Interviewer: The target is a DUF2007 domain-containing protein from a Syntrophomonadaceae bacterium, possibly just one domain of it: MNCPQCKQRLTSQSLTCANCGYDINSANWVLLTKVYPPNDLVIESLLISYGILHKMIRHDIPQMPVTVGPLAEVKVMVPEQVLSEAQALLEEMSQESE

The starting nanobody, numbered sequentially along its chain, is: EVQLVESGGGLVQPGGSLRLSCAASGSTSGTFLGAWYRQAPGKGRELVAGIYSNGNIYYADSVKGRFTISRDNAKNTLYLQMNSLRPEDTAVYYCAFVRPRGSITDLKHYWGQGTLVTVSS

Designer: However plausible they seem, all the structures and binding effects here are computed, not measured.

Interviewer: Does the nanobody's Asn54→Thr variant, in CDR2, hold the target more tightly?

Designer: Seemingly not; its predicted grip stays similar. Both side chains are small and polar, and both hydrogen-bond to target Tyr50 and rest against Met93. The starting design remains the incumbent.

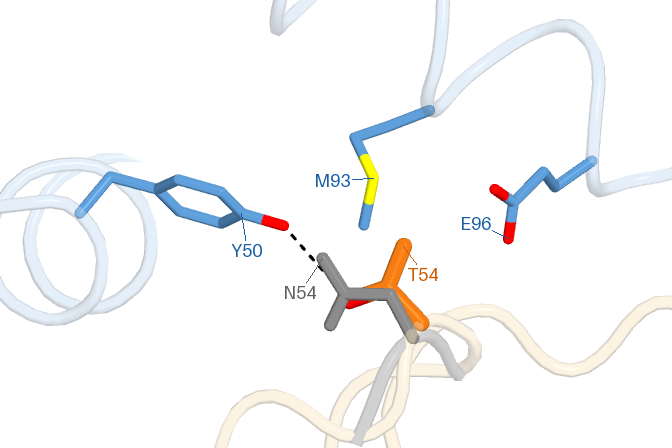
Asn54→Thr near Tyr50, Met93 and Glu96, with the old side chain gray, the new one orange and target residues blue. Here and below, any dashes link polar atoms that lie close in one sampled model; only those that persist from model to model count as bonds in the text.

Interviewer: Would Ser103→Trp, in CDR3, outcompete the incumbent?

Designer: Plausibly not; they are modelled as evenly matched. Serine only grazes target Ser94, and the big indole ring finds no lasting partner. The incumbent stays.

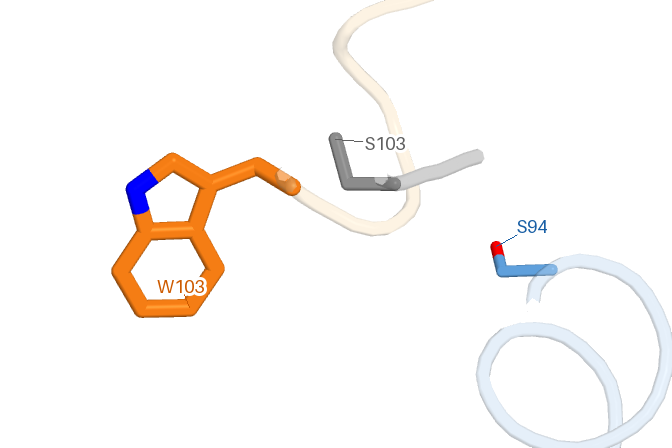
Ser103→Trp beside target Ser94.

Interviewer: If the Asn54→Asp variant were made, would it lose grip?

Designer: No, its expected grip is about the same. Despite its charge, aspartate keeps the hydrogen bond to target Tyr50 and the contact with Met93. Asparagine stays.

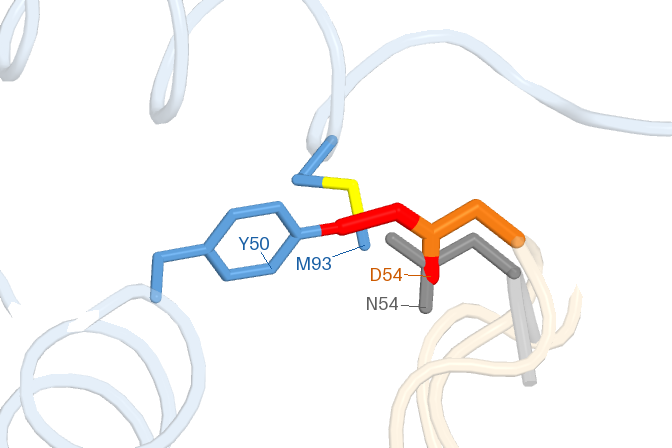
Asn54→Asp with target Tyr50 and Met93.

Interviewer: Would Tyr58→Lys in CDR2 plus Gly102→Lys in CDR3 be preferred over the incumbent?

Designer: No, the incumbent is predicted to bind far better. Tyr58 lies against target Ser45 and Ile48, while Gly102 just brushes Ser94 and Glu96. The variant cannot be placed reliably. Losing the ring or the glycine's flexibility could be responsible.

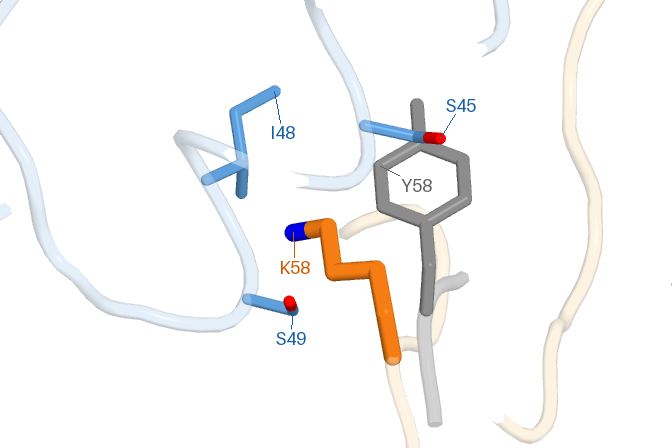
Tyr58→Lys near target Ser45, Ile48 and Ser49.

Interviewer: Does Tyr52→Phe with Ser53→Lys, both in CDR2, reduce binding?

Designer: No, it increases predicted binding, and this becomes the incumbent. Tyr52 hydrogen-bonds to target Ser45 and the backbone of Val42 and Leu46. Phenylalanine gives up those bonds and nestles against Ser45, Leu46 and Met93. Where Ser53 hardly reaches target Met93, lysine lies along it and hydrogen-bonds to the Gln95 backbone. The greasier ring and the longer reach may each help, but neither can be credited alone.

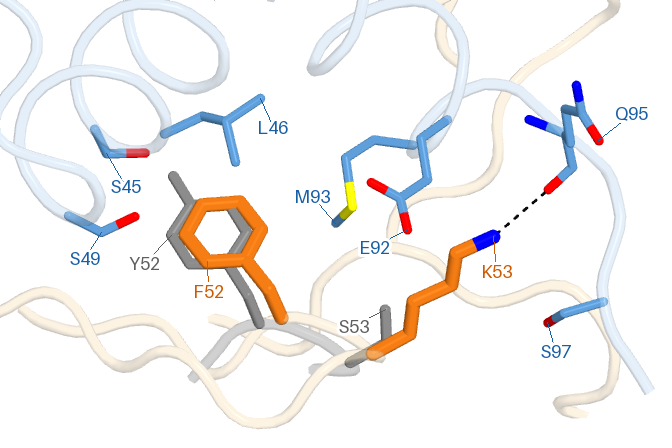
Tyr52→Phe and Ser53→Lys with target Ser45, Leu46, Met93 and Gln95.

Interviewer: Does Phe52→Ile with Asn56→Tyr, again in CDR2, hold on more tightly?

Designer: Seemingly not; its predicted grip loosens greatly, with no dependable binding arrangement, so we drop it. The pair removes both the ring against target Ser45, Leu46 and Met93 and the amide that hydrogen-bonds to the Ser49 backbone beside Tyr50. Either loss could matter.

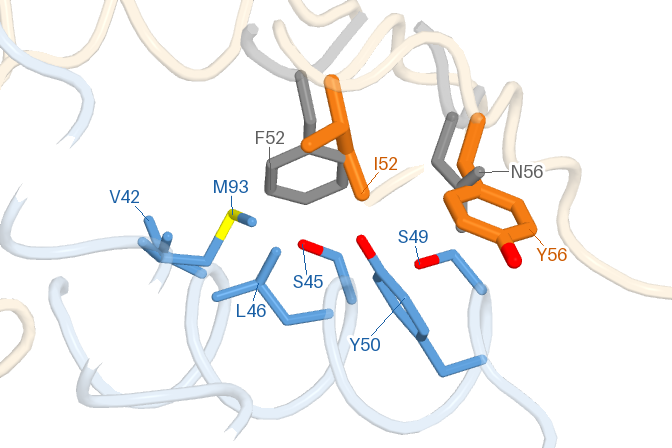
Phe52→Ile and Asn56→Tyr near target Ser45, Leu46, Ser49, Tyr50 and Met93.

Interviewer: Would Ser103→Pro outcompete the incumbent?

Designer: Plausibly not; the prediction has them level. Proline, like serine, only skims target Ser94, and the loop seems to tolerate its rigidity. Serine stays.

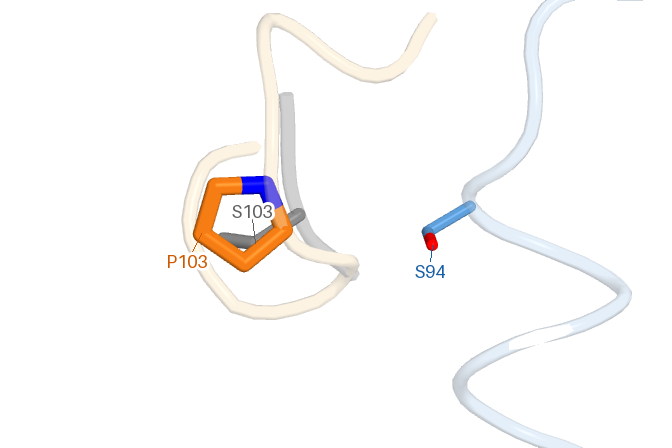
Ser103→Pro beside target Ser94.

Interviewer: Would Leu107→Gln, in CDR3, lose grip?

Designer: No, its grip is expected to tighten, making it the new incumbent. Glutamine keeps leucine's contacts with target Asn39 and Val42, and its amide adds a hydrogen bond to the Asn39 backbone, which leucine's side chain cannot offer. Elsewhere, binder Leu47 meets target Val42, binder Pro100 meets Glu96, and the backbone of binder Ile104 bonds to Ser94, so wider settling may contribute.

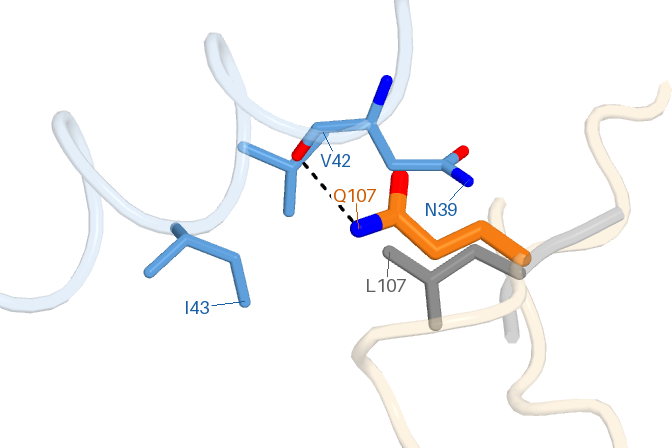
Leu107→Gln with target Asn39, Val42 and Ile43.

Interviewer: Would Ile104→Val, in the same loop, be preferred?

Designer: No; neither is predicted to bind better. Valine loses a little contact with target Ser94 but keeps the backbone hydrogen bond to it, and still covers the hydrophobic patch of Ile43, Leu90 and Met93. Isoleucine stays.

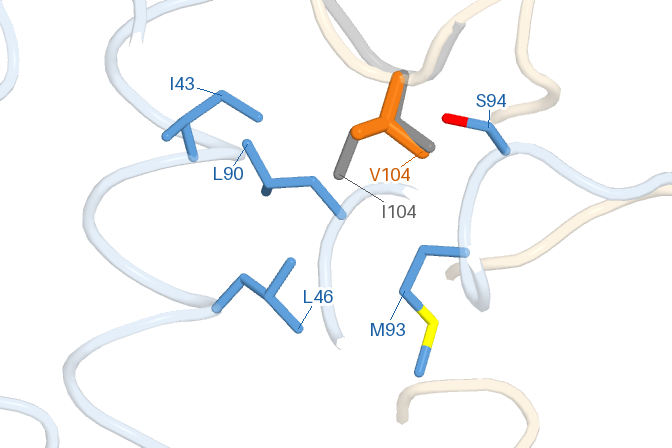
Ile104→Val against target Ile43, Leu90, Met93 and Ser94.

Interviewer: Does Phe52→Leu with Tyr58→His reduce binding?

Designer: Yes, predicted binding falls sharply, and the pair is discarded. In the incumbent, these rings cover target Ser45, Leu46 and Ile48. Smaller replacements may cover that helix poorly, but the variant's placement is too uncertain to show new contacts or assign blame.

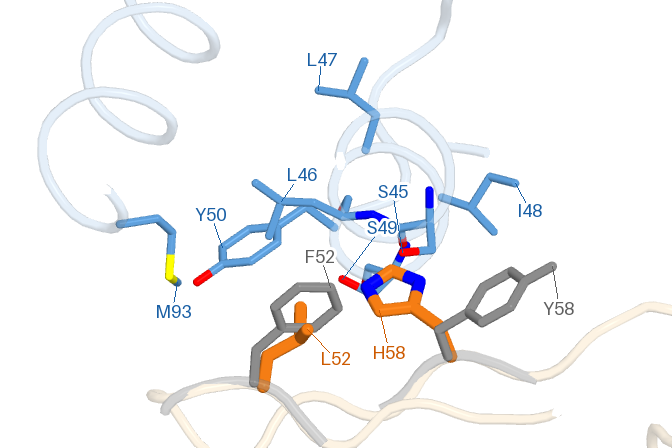
Phe52→Leu and Tyr58→His laid onto the earlier design's pose, near target Ser45, Leu46 and Ile48.

Interviewer: Does Ile57→Gly, in CDR2, hold on more tightly?

Designer: Seemingly not; the modelled grip is similar. Either residue only brushes target Ser49, so the side chain appears to add little. Binder Leu47 loses touch with target Val42 at no evident cost. The incumbent stands.

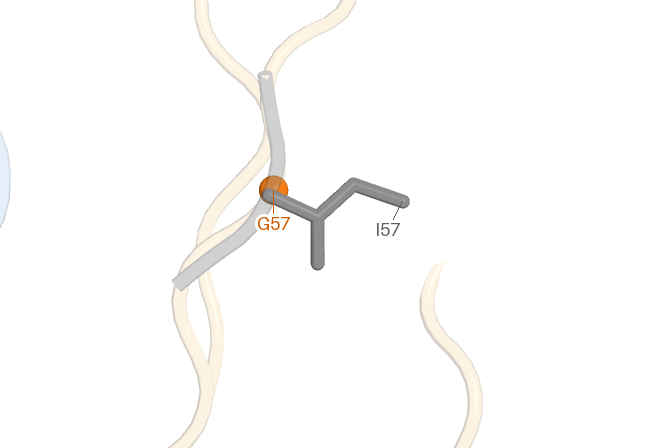
Ile57→Gly, with no target residue close enough to draw.

Interviewer: Would Lys53→Arg with Ser103→Lys outcompete the incumbent?

Designer: No, it is predicted to lose by a wide margin. In the incumbent, Lys53 hydrogen-bonds to the backbone of target Glu92 and Gln95 and leans on Met93. Arginine keeps only the Gln95 bond, while Lys103, like serine, scarcely meets Ser94. Binder Asn54 also loses packing against target Tyr50, though binder Tyr37 gains Leu41. I suspect arginine's broad tip fits poorly, but the pairing leaves that unproven.

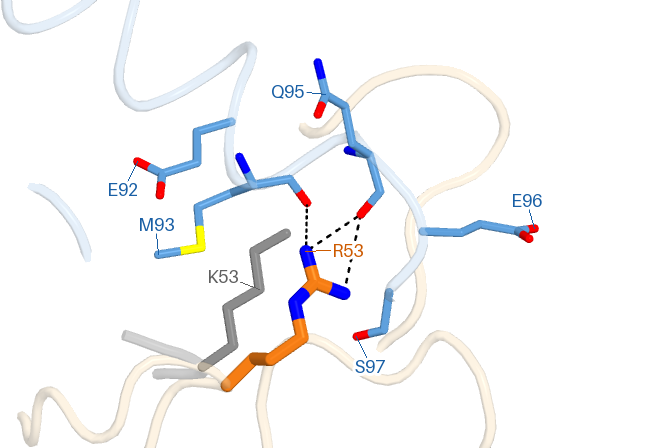
Lys53→Arg near target Glu92, Met93 and Gln95.

Interviewer: Would Tyr58→Val lose grip?

Designer: Yes, its expected grip loosens drastically, and no trustworthy complex emerges. Valine is probably too short to replace the ring against target Ser45 and Ile48. This lone substitution suggests that losing Tyr58 could suffice to explain both earlier pairs that changed it. Tyrosine stays.

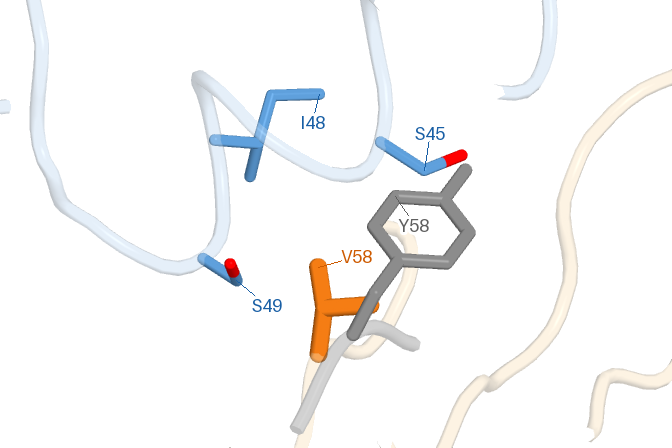
Tyr58→Val near target Ser45, Ile48 and Ser49.

Interviewer: Would Phe32→Leu, in CDR1, be preferred?

Designer: No, the incumbent binds better in the prediction. Phenylalanine spans target Val42 and Met93, whereas leucine reaches only Met93, so hydrophobicity without reach seems insufficient. Binder Asn54 and Pro100 also lose packing against target Tyr50 and Glu96, respectively, though binder His109 picks up Pro38.

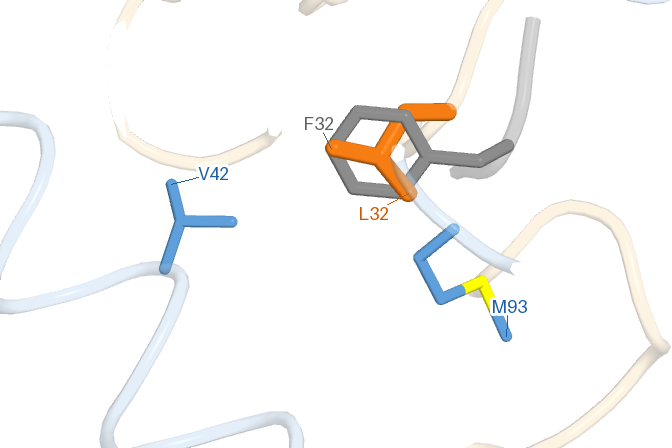
Phe32→Leu with target Val42 and Met93.

Interviewer: Does Asn54→Thr reduce binding when made in the present incumbent?

Designer: No, it increases predicted binding and becomes the incumbent. Threonine packs less against target Tyr50 but keeps the hydrogen bond to it and the Met93 contact. Binder Asn56 gains its own bond to Tyr50, while binder Leu47 leaves target Leu41 and Val42. The same substitution was neutral earlier, so its benefit apparently depends on the changes made since.

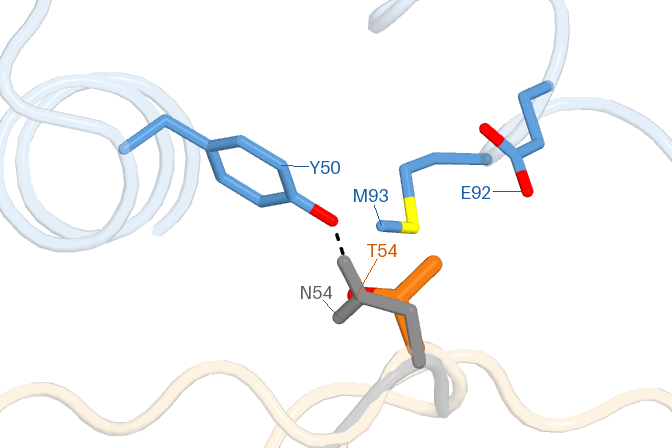
Asn54→Thr with target Tyr50, Glu92 and Met93.

Interviewer: Does Thr54→Glu hold on more tightly?

Designer: Seemingly not; its predicted grip loosens, so threonine stays. Glutamate still touches target Met93, but loses the Tyr50 hydrogen bond and brings its negative charge close to Glu92. Binder Phe52 also slips off Met93, while Leu47 regains its contacts. Aspartate was tolerated in the starting design, so length or context probably matters along with charge.

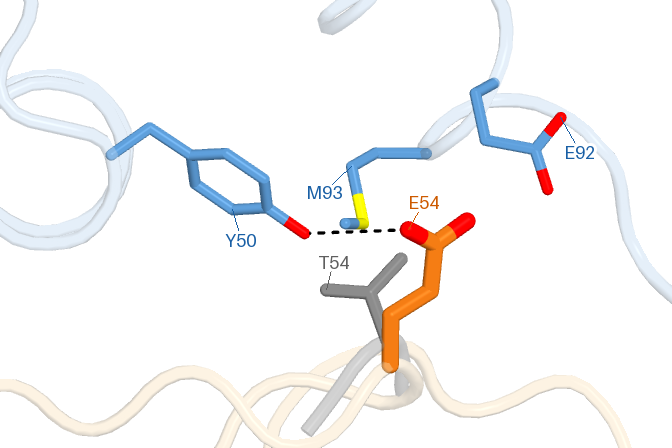
Thr54→Glu near target Tyr50, Glu92 and Met93.

Interviewer: Would Thr54→Asn with Arg99→Ser, in CDR3, outcompete the incumbent?

Designer: No, it is predicted to lose. Asparagine keeps the contacts with target Tyr50 and Met93, but serine cannot replace arginine's salt bridge to Glu96. Among other shifts, binder Asn56 loses its Tyr50 bond and binder Pro100 leaves Glu96. Reverting position 54 alone restores a design already outranked, so the salt bridge's worth remains uncertain.

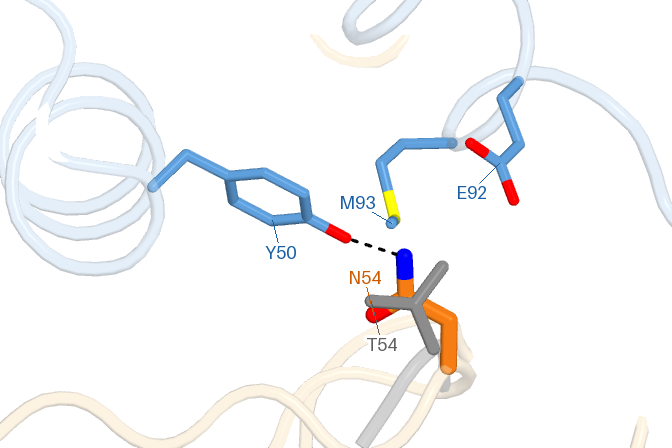
Thr54→Asn with target Tyr50, Glu92 and Met93.

Interviewer: Which design comes out best overall?

Designer: The one carrying Tyr52→Phe, Ser53→Lys, Asn54→Thr and Leu107→Gln. It has a confidently modelled interface and is predicted to bind far better than the start: EVQLVESGGGLVQPGGSLRLSCAASGSTSGTFLGAWYRQAPGKGRELVAGIFKTGNIYYADSVKGRFTISRDNAKNTLYLQMNSLRPEDTAVYYCAFVRPRGSITDQKHYWGQGTLVTVSS

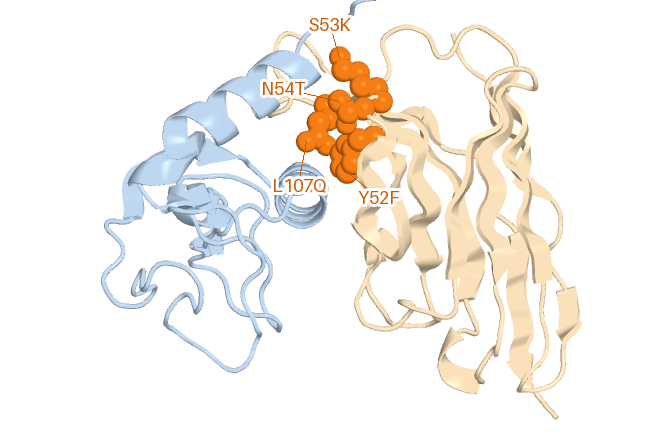
The final complex, with the target pale blue, the binder pale orange and the side chains that differ from the start as orange spheres.

Interviewer: What does this target want from a binder?

Designer: The predictions favor broad nonpolar contact with its helices. Binder Phe32 spans target Val42 and Met93, Phe52 covers Leu46 and Met93, and Tyr58 lies against Ser45 and Ile48. Isoleucine or valine at binder position 104 suits the patch of target Ile43, Leu90 and Met93.

Around that core, they favor polar side chains of the right length. Binder Lys53 reaches the backbone of target Glu92 and Gln95, Thr54 and Asn56 bond to target Tyr50, and Gln107 bonds to the target Asn39 backbone. Binder Arg99 pairs with target Glu96 and is prudent to keep.

They argue against shrinking the binder's rings at 32 and 58, and against glutamate at 54. Replacing Phe52 with an aliphatic residue or Lys53 with arginine also looks risky, though those appear only in pairs. Binder positions 57 and 103 hardly engage the target, and single substitutions there bring no predicted gain.